# Mutating a helical minibinder against a halobacterial DUF7344 protein

The surface this binder covers is a mostly helical patch on a DUF7344 domain-containing protein from Halobacteria. Two stretches, far apart in sequence, meet there to present leucines and phenylalanines, with polar and charged residues alongside. The binder has 63 residues and lays two helices across the patch. Every structure and change in binding described here is a computer prediction, not an experimental observation.

The target sequence, possibly one domain of the protein: MPETESSTLELDTVFALLSESRRRYLLYHFLENDVGNVENLSARIAAWEADSSVREVDEDDRRGVAVSLIHNHMPRLADHDVLEYDDRNGDAVTTPTFEKLRPFLEQARAQEGTSTVPDRSQLSVLYSTPPPEPYPPESGEADGEEPASPEDD

The starting binder: NDEEEELIKMLKKMLERLEEFLEEKLEEAGGDPDKLKKIKKLKKILEAVLKVLIEQFEEEENQ

Structure prediction before any mutation:
């Protein structure tokens, strides 16, 4: 199967990327969000794996997830151009190649829901508040920044 | 009988490879119940994904 460049995903690559539970849950985040950060994602994945809230996540579990994201999953997804990953700050964003995985991910997420994965977090979202309004950027405060030559007092 | 037929053939090939891959993983697990449980879960998910996608593209072909 000739590909028009490295932007096409091969059969074996799709299979390999979907073969680990933790990597699938990481990718499910990007079905709903174009951006993500390793620190936030590791806490959420650890909570998901432990069937707990993010607030109550075991620190060792969170660190273990973070290590696997930083050293295994994010680099692997970036090597296949599924995500652009900045390993200096942990940010990741989707690419057009991610769209080739989307139909597989949507079906995999649906299958995991029917395989008895608790939906308490989704039920909470449906039951609780709507998405909050955009909050002001935190970097707008001068006192919280390292002063290089601030003008404000 | 164009790009969709090639995709369907690829998905069916993936399904056959998945069975072979899972059989190897089951033998390598050596009866470890935790590994067996993870492998069985993975099998159910990926087989269903591939079968659903195959059915969807086959329905589009039959129009």

At the outset, the binder's first helix rests M14, L18 and F21 against target F15, and pairs R17 with target D12. Its second helix runs I45, V49, V52 and L53 along the target helix spanning P103 to E112. Each trial mutates the best binder so far, the parent sequence, and is judged against it.

1. V49I, in the second helix, is predicted to be harmless. Valine touches target F104, Q107 and A108, while isoleucine meets L18 and F104 in a shifted pose that costs some first-helix packing. The exchange appears to even out, and the parent sequence stays.

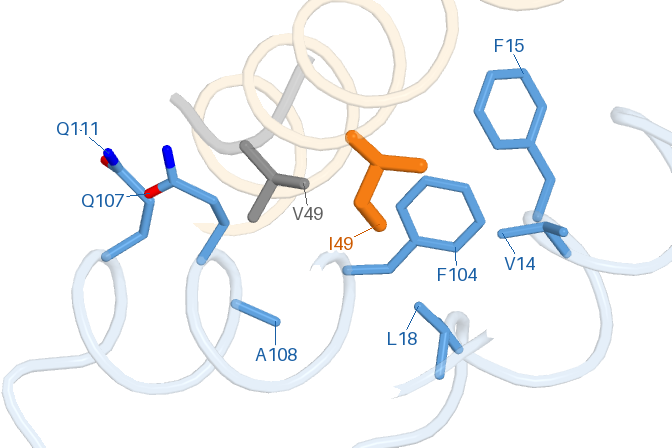
V49I, with the old side chain in gray, the new one in orange, and target residues including L18, F104 and A108 in blue. In every panel, a dashed line is a polar contact in that particular model; the description keeps to bonds found in a majority of the models.

2. L18W, in the first helix, underperforms in silico. The leucine lies against target F15, whereas the tryptophan variant cannot be placed reliably on the target. The double ring may be too bulky here, and leucine is retained.

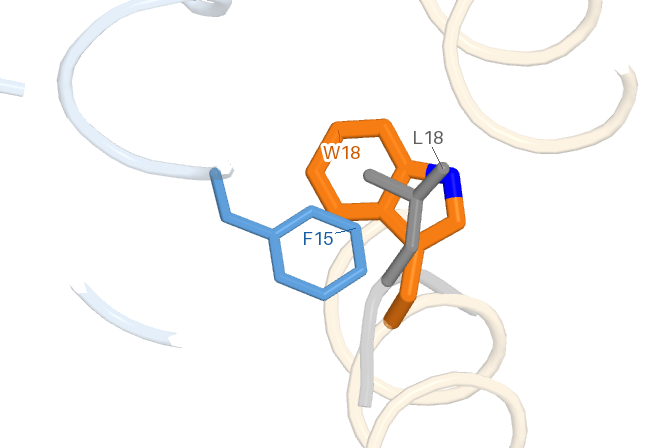
L18W beside target F15.

3. R17H leaves predicted binding about where it was. Both side chains reach target L11 from the first helix, but only arginine forms a salt bridge with target D12. That charge pair seems dispensable, although the parent sequence keeps it.

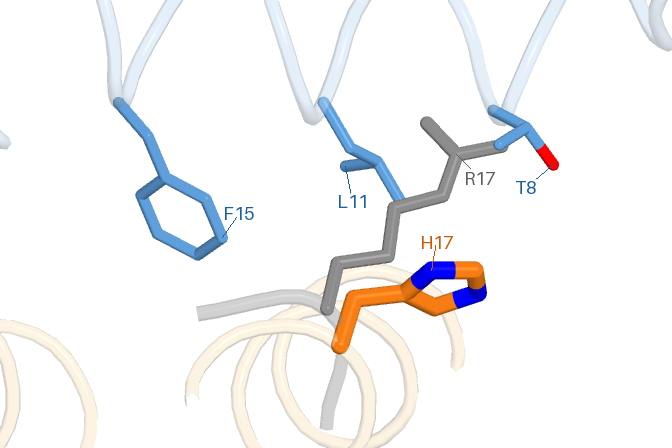
R17H with target T8, L11 and F15.

4. K38E+K41H, both in the second helix, brings a large predicted gain. Position 38 has no consistent target partner before or after. At 41, a salt bridge to target E112 gives way to glancing contact with R24, E112 and S115, while binder F21 picks up target A16. Reducing the positive charge of a lysine-rich stretch may help, but neither mutation can be credited alone. Both enter the parent sequence.

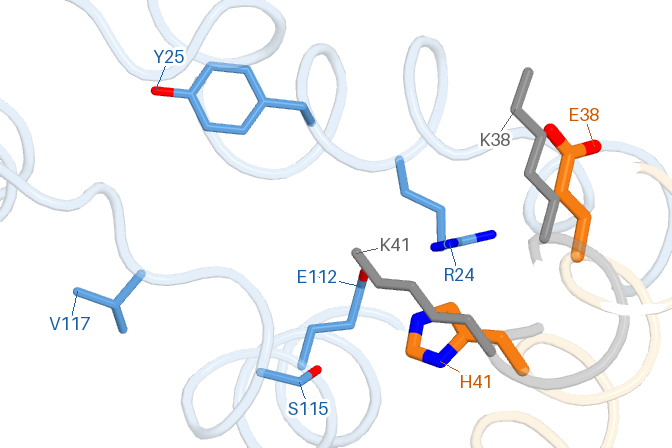
K38E+K41H with target residues including R24, E112 and S115.

5. L50P is predicted to be very harmful. Leucine at this second-helix position spans target F15 and F104. Proline holds neither, and the first helix also loses some packing. Lacking a backbone NH, proline may distort the helix as well as removing hydrophobic surface. The mutation is dropped.

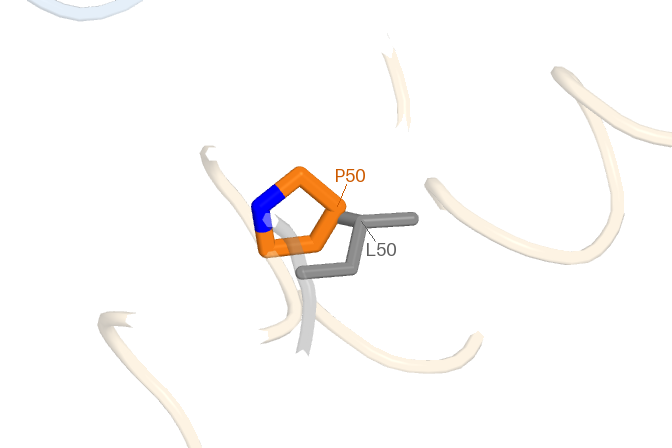
L50P, with no target residue near enough to be drawn.

6. With L53F, the binder is predicted to bind far more tightly. Leucine, late in the second helix, touches target P103, F104 and Q107. As the pose shifts, phenylalanine keeps F104 and reaches target L11 and V14, although some first-helix contacts disappear. Its broad, flat ring plausibly bridges the two halves of the hydrophobic patch. F53 is carried forward.

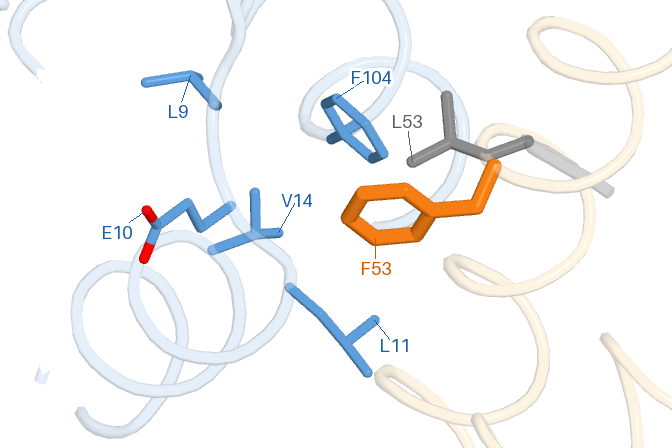
L53F among target residues including L11, V14 and F104.

7. V52E, next door, gives a predicted loss and is set aside. Glutamate touches the same target residues as valine, P103, F104 and Q107, while contacts elsewhere rearrange and binder A48 leaves target Q107 and Q111. A likely cost is holding a charge, which prefers water, against the nonpolar rings of proline and phenylalanine.

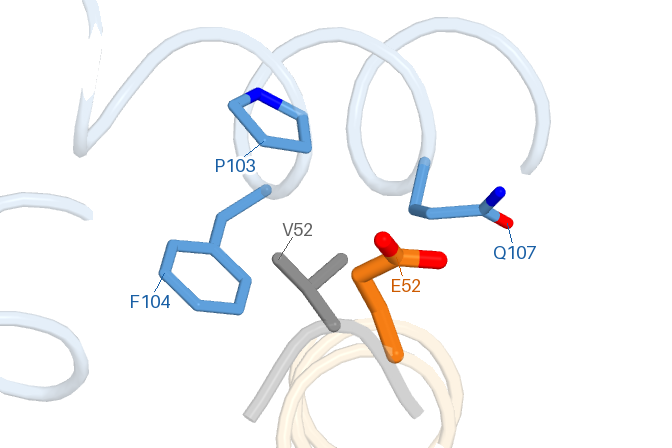
V52E facing target P103, F104 and Q107.

8. M14G+L42H underperforms badly in silico. In the parent sequence, first-helix M14 covers target L11 and second-helix L42 meets target S19, but the variant yields no dependable bound structure. Glycine removes packing and tends to loosen helices, while histidine puts a polar ring where leucine fitted. Either could be responsible, and neither is kept.

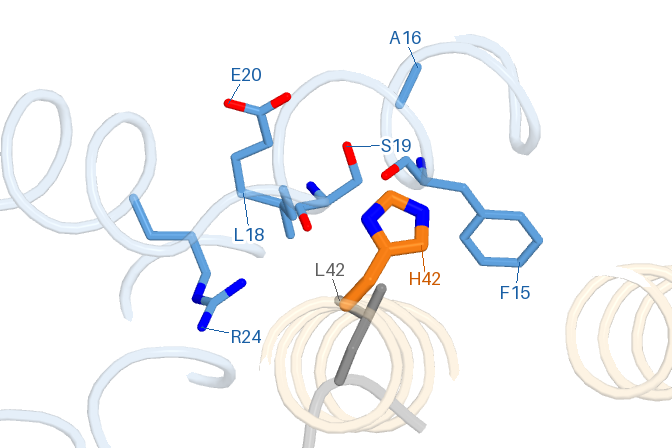
L42H with target residues including L18, S19 and R24.

9. K25M+F53Q produces a large predicted loss. In the first helix, methionine settles against target S19, which lysine only grazes. At 53, glutamine retains target F104 but gives up L11 and V14. Losing the aromatic bridge is the likelier cause, though this trial cannot separate the mutations. Both are discarded.

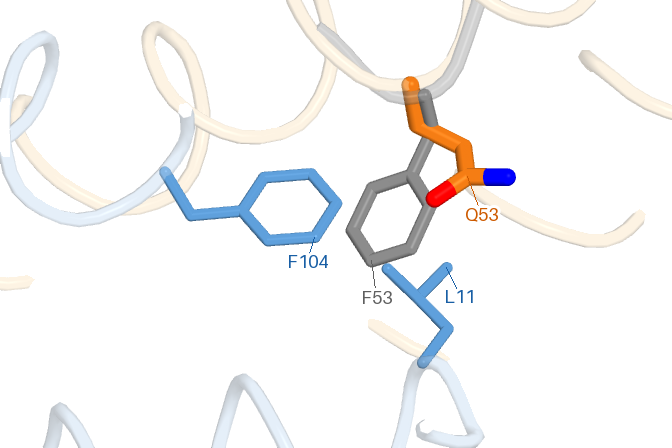
F53Q with target L11 and F104.

10. The F53V variant is predicted to bind more weakly. Valine is hydrophobic and still touches target F104, but it no longer contacts L11 or V14. Binder L50 picks up target L11, apparently without making up the difference. Reach seems to matter at 53, and phenylalanine stays.

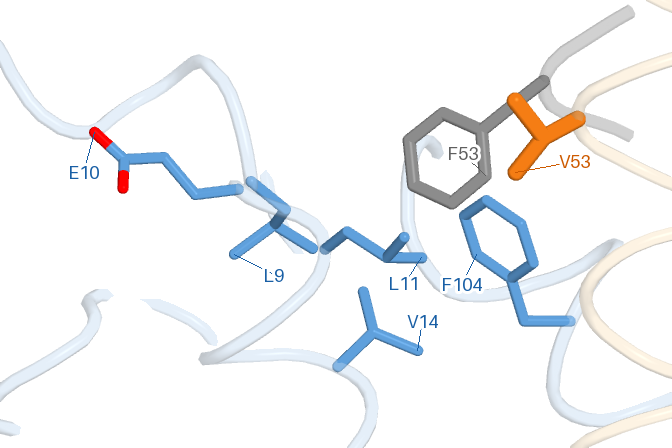
F53V near target L11, V14 and F104.

11. For I45W, the outcome is a steep predicted loss. Isoleucine in the second helix fits against target R24, A108 and E112. No trustworthy placement emerges with tryptophan, so crowding by the larger side chain is only an inference. The parent sequence is unchanged.

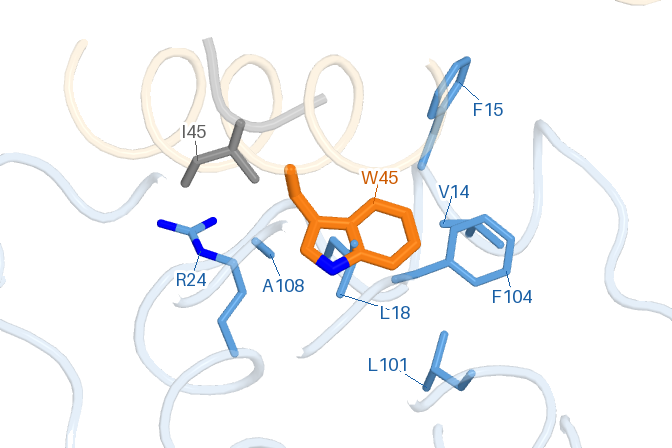
I45W with target residues including L18, R24 and A108.

12. K44P outperforms the parent sequence in silico and is carried forward. Lysine and proline each just brush target Q111, so the contacts do not explain the gain. Because this position lies in the second helix, where proline would usually be disruptive, the result makes a poor basis for a general rule.

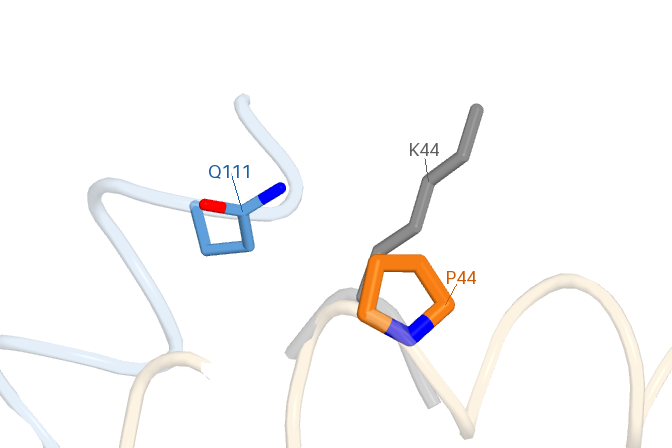
K44P beside target Q111.

13. I45V is predicted to be harmless, but is not adopted. Valine, one carbon smaller, keeps target A108 and E112 and lets go of R24. A compact branched side chain appears sufficient at this point on the second helix.

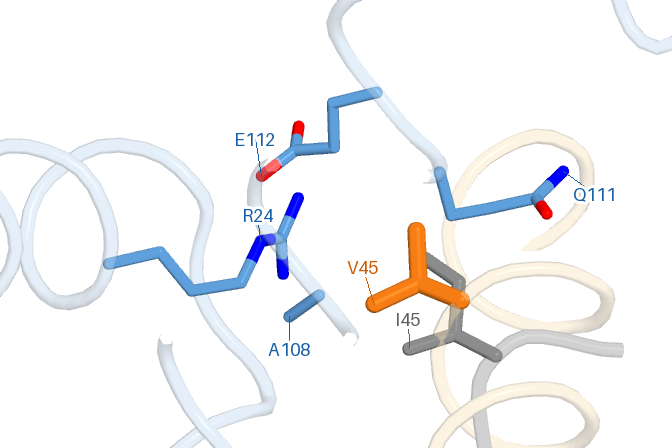
I45V with target R24, A108, Q111 and E112.

14. A48Q, one turn further along, comes out as a predicted loss. Alanine touches target Q111, and glutamine adds Q107. However, the pose moves: amid some new contacts, binder V49 loses target A108 and binder F53 loses target E10. The longer side chain may keep the helix from seating as well, and alanine remains.

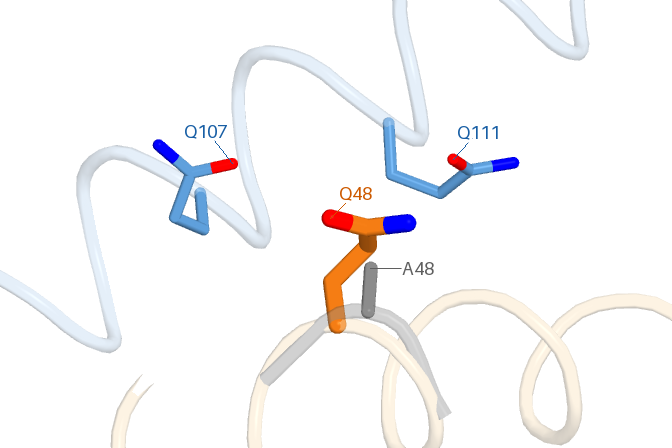
A48Q alongside target Q107 and Q111.

15. D34E+I45V makes no appreciable difference in silico. Neither acidic side chain at 34, early in the second helix, engages the target consistently. Valine at 45 again holds target A108 and E112 without R24, echoing its behavior alone. Neither mutation goes forward.

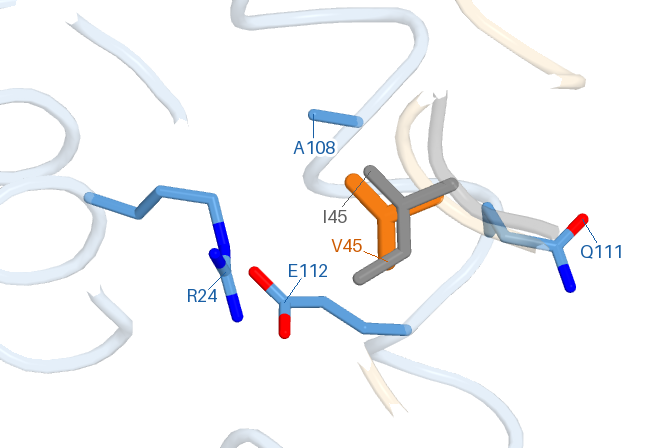
The I45V mutation of this pair, with target R24, A108, Q111 and E112.

16. V52I is predicted to be neutral. Isoleucine covers target P103, F104 and Q107 just as valine does. Set beside the glutamate trial, this suggests that the position accepts a little extra nonpolar bulk more readily than a negative charge. The parent sequence keeps valine.

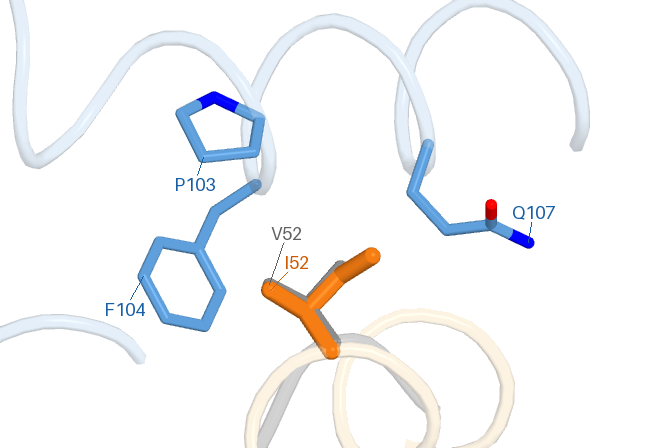
V52I against target P103, F104 and Q107.

17. Q56S, toward the end of the second helix, is predicted to be harmful. Glutamine reaches T8 in a target loop, while serine makes no lasting contact. Both are polar, so length is probably what distinguishes them. Glutamine is retained.

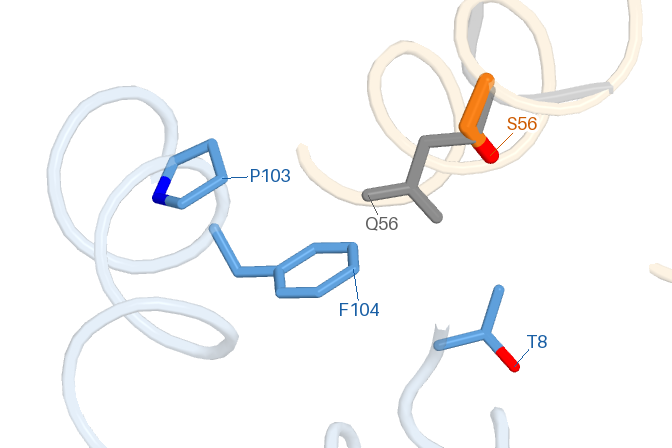
Q56S with target T8, P103 and F104.

18. With F53M, the binder is predicted to bind much more weakly. Phenylalanine in the current parent sequence contacts target E10, L11, V14 and F104. Methionine, in a shifted pose, meets P103, F104 and Q107 instead, the same target partners as the original leucine. A flexible hydrophobic chain apparently cannot stand in for the ring, so F53 stays.

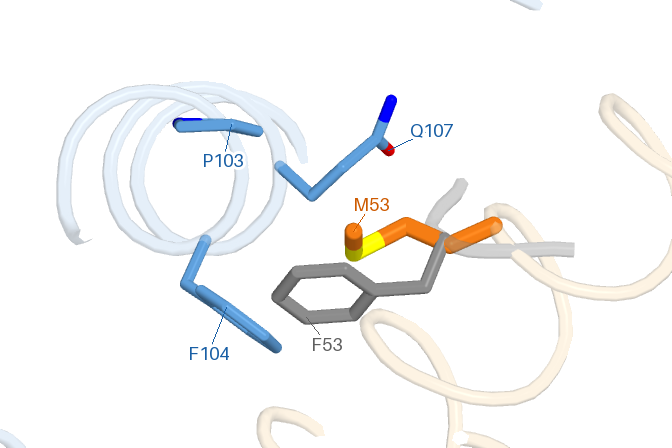
F53M with target P103, F104 and Q107.

The best design overall carries K38E+K41H+K44P+L53F. It far outperforms the starting binder in silico, and its interface is modelled with confidence.

Its sequence: NDEEEELIKMLKKMLERLEEFLEEKLEEAGGDPDKLKEIKHLKPILEAVLKVFIEQFEEEENQ

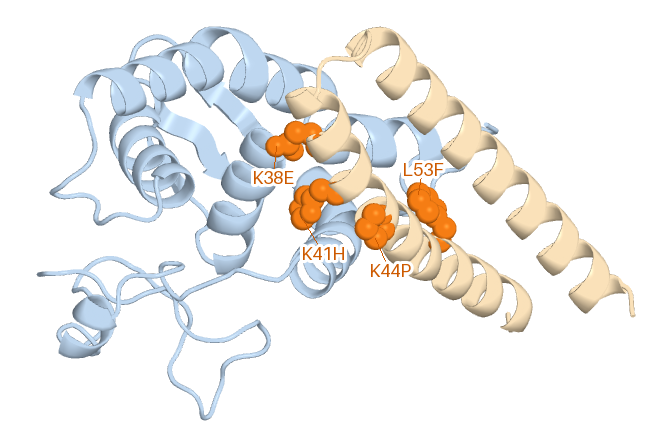
The whole final complex, with the target in pale blue, the binder in pale orange, and side chains that differ from the start as orange spheres.

So what does this target want from a binder? The predictions favor hydrophobic cover across target L11, V14, F15 and F104. The clearest preference is at binder position 53, where phenylalanine joins both halves of the patch and outperforms leucine, valine and methionine. Around it, binder M14 covers target L11, binder L18, F21, L46 and L50 gather on target F15, and binder V49 meets target L18, F104 and A108. Of these, F21 and L46 are never mutated, so their roles rest on the modelled structure alone.

Along the second helix, the predictions favor valine or isoleucine at 45, 49 and 52, a small alanine at 48, and glutamine's reach at 56. They also favor E38 with H41, whose histidine hydrogen-bonds to target E112 in the final model, and, for unexplained reasons, P44. Neither starting salt bridge appears essential.

The changes to avoid, by these predictions, are tryptophan at binder 18 or 45, proline at 50, glutamate at 52, glutamine at 48, serine at 56, the pair M14G+L42H, and giving up the aromatic ring at 53.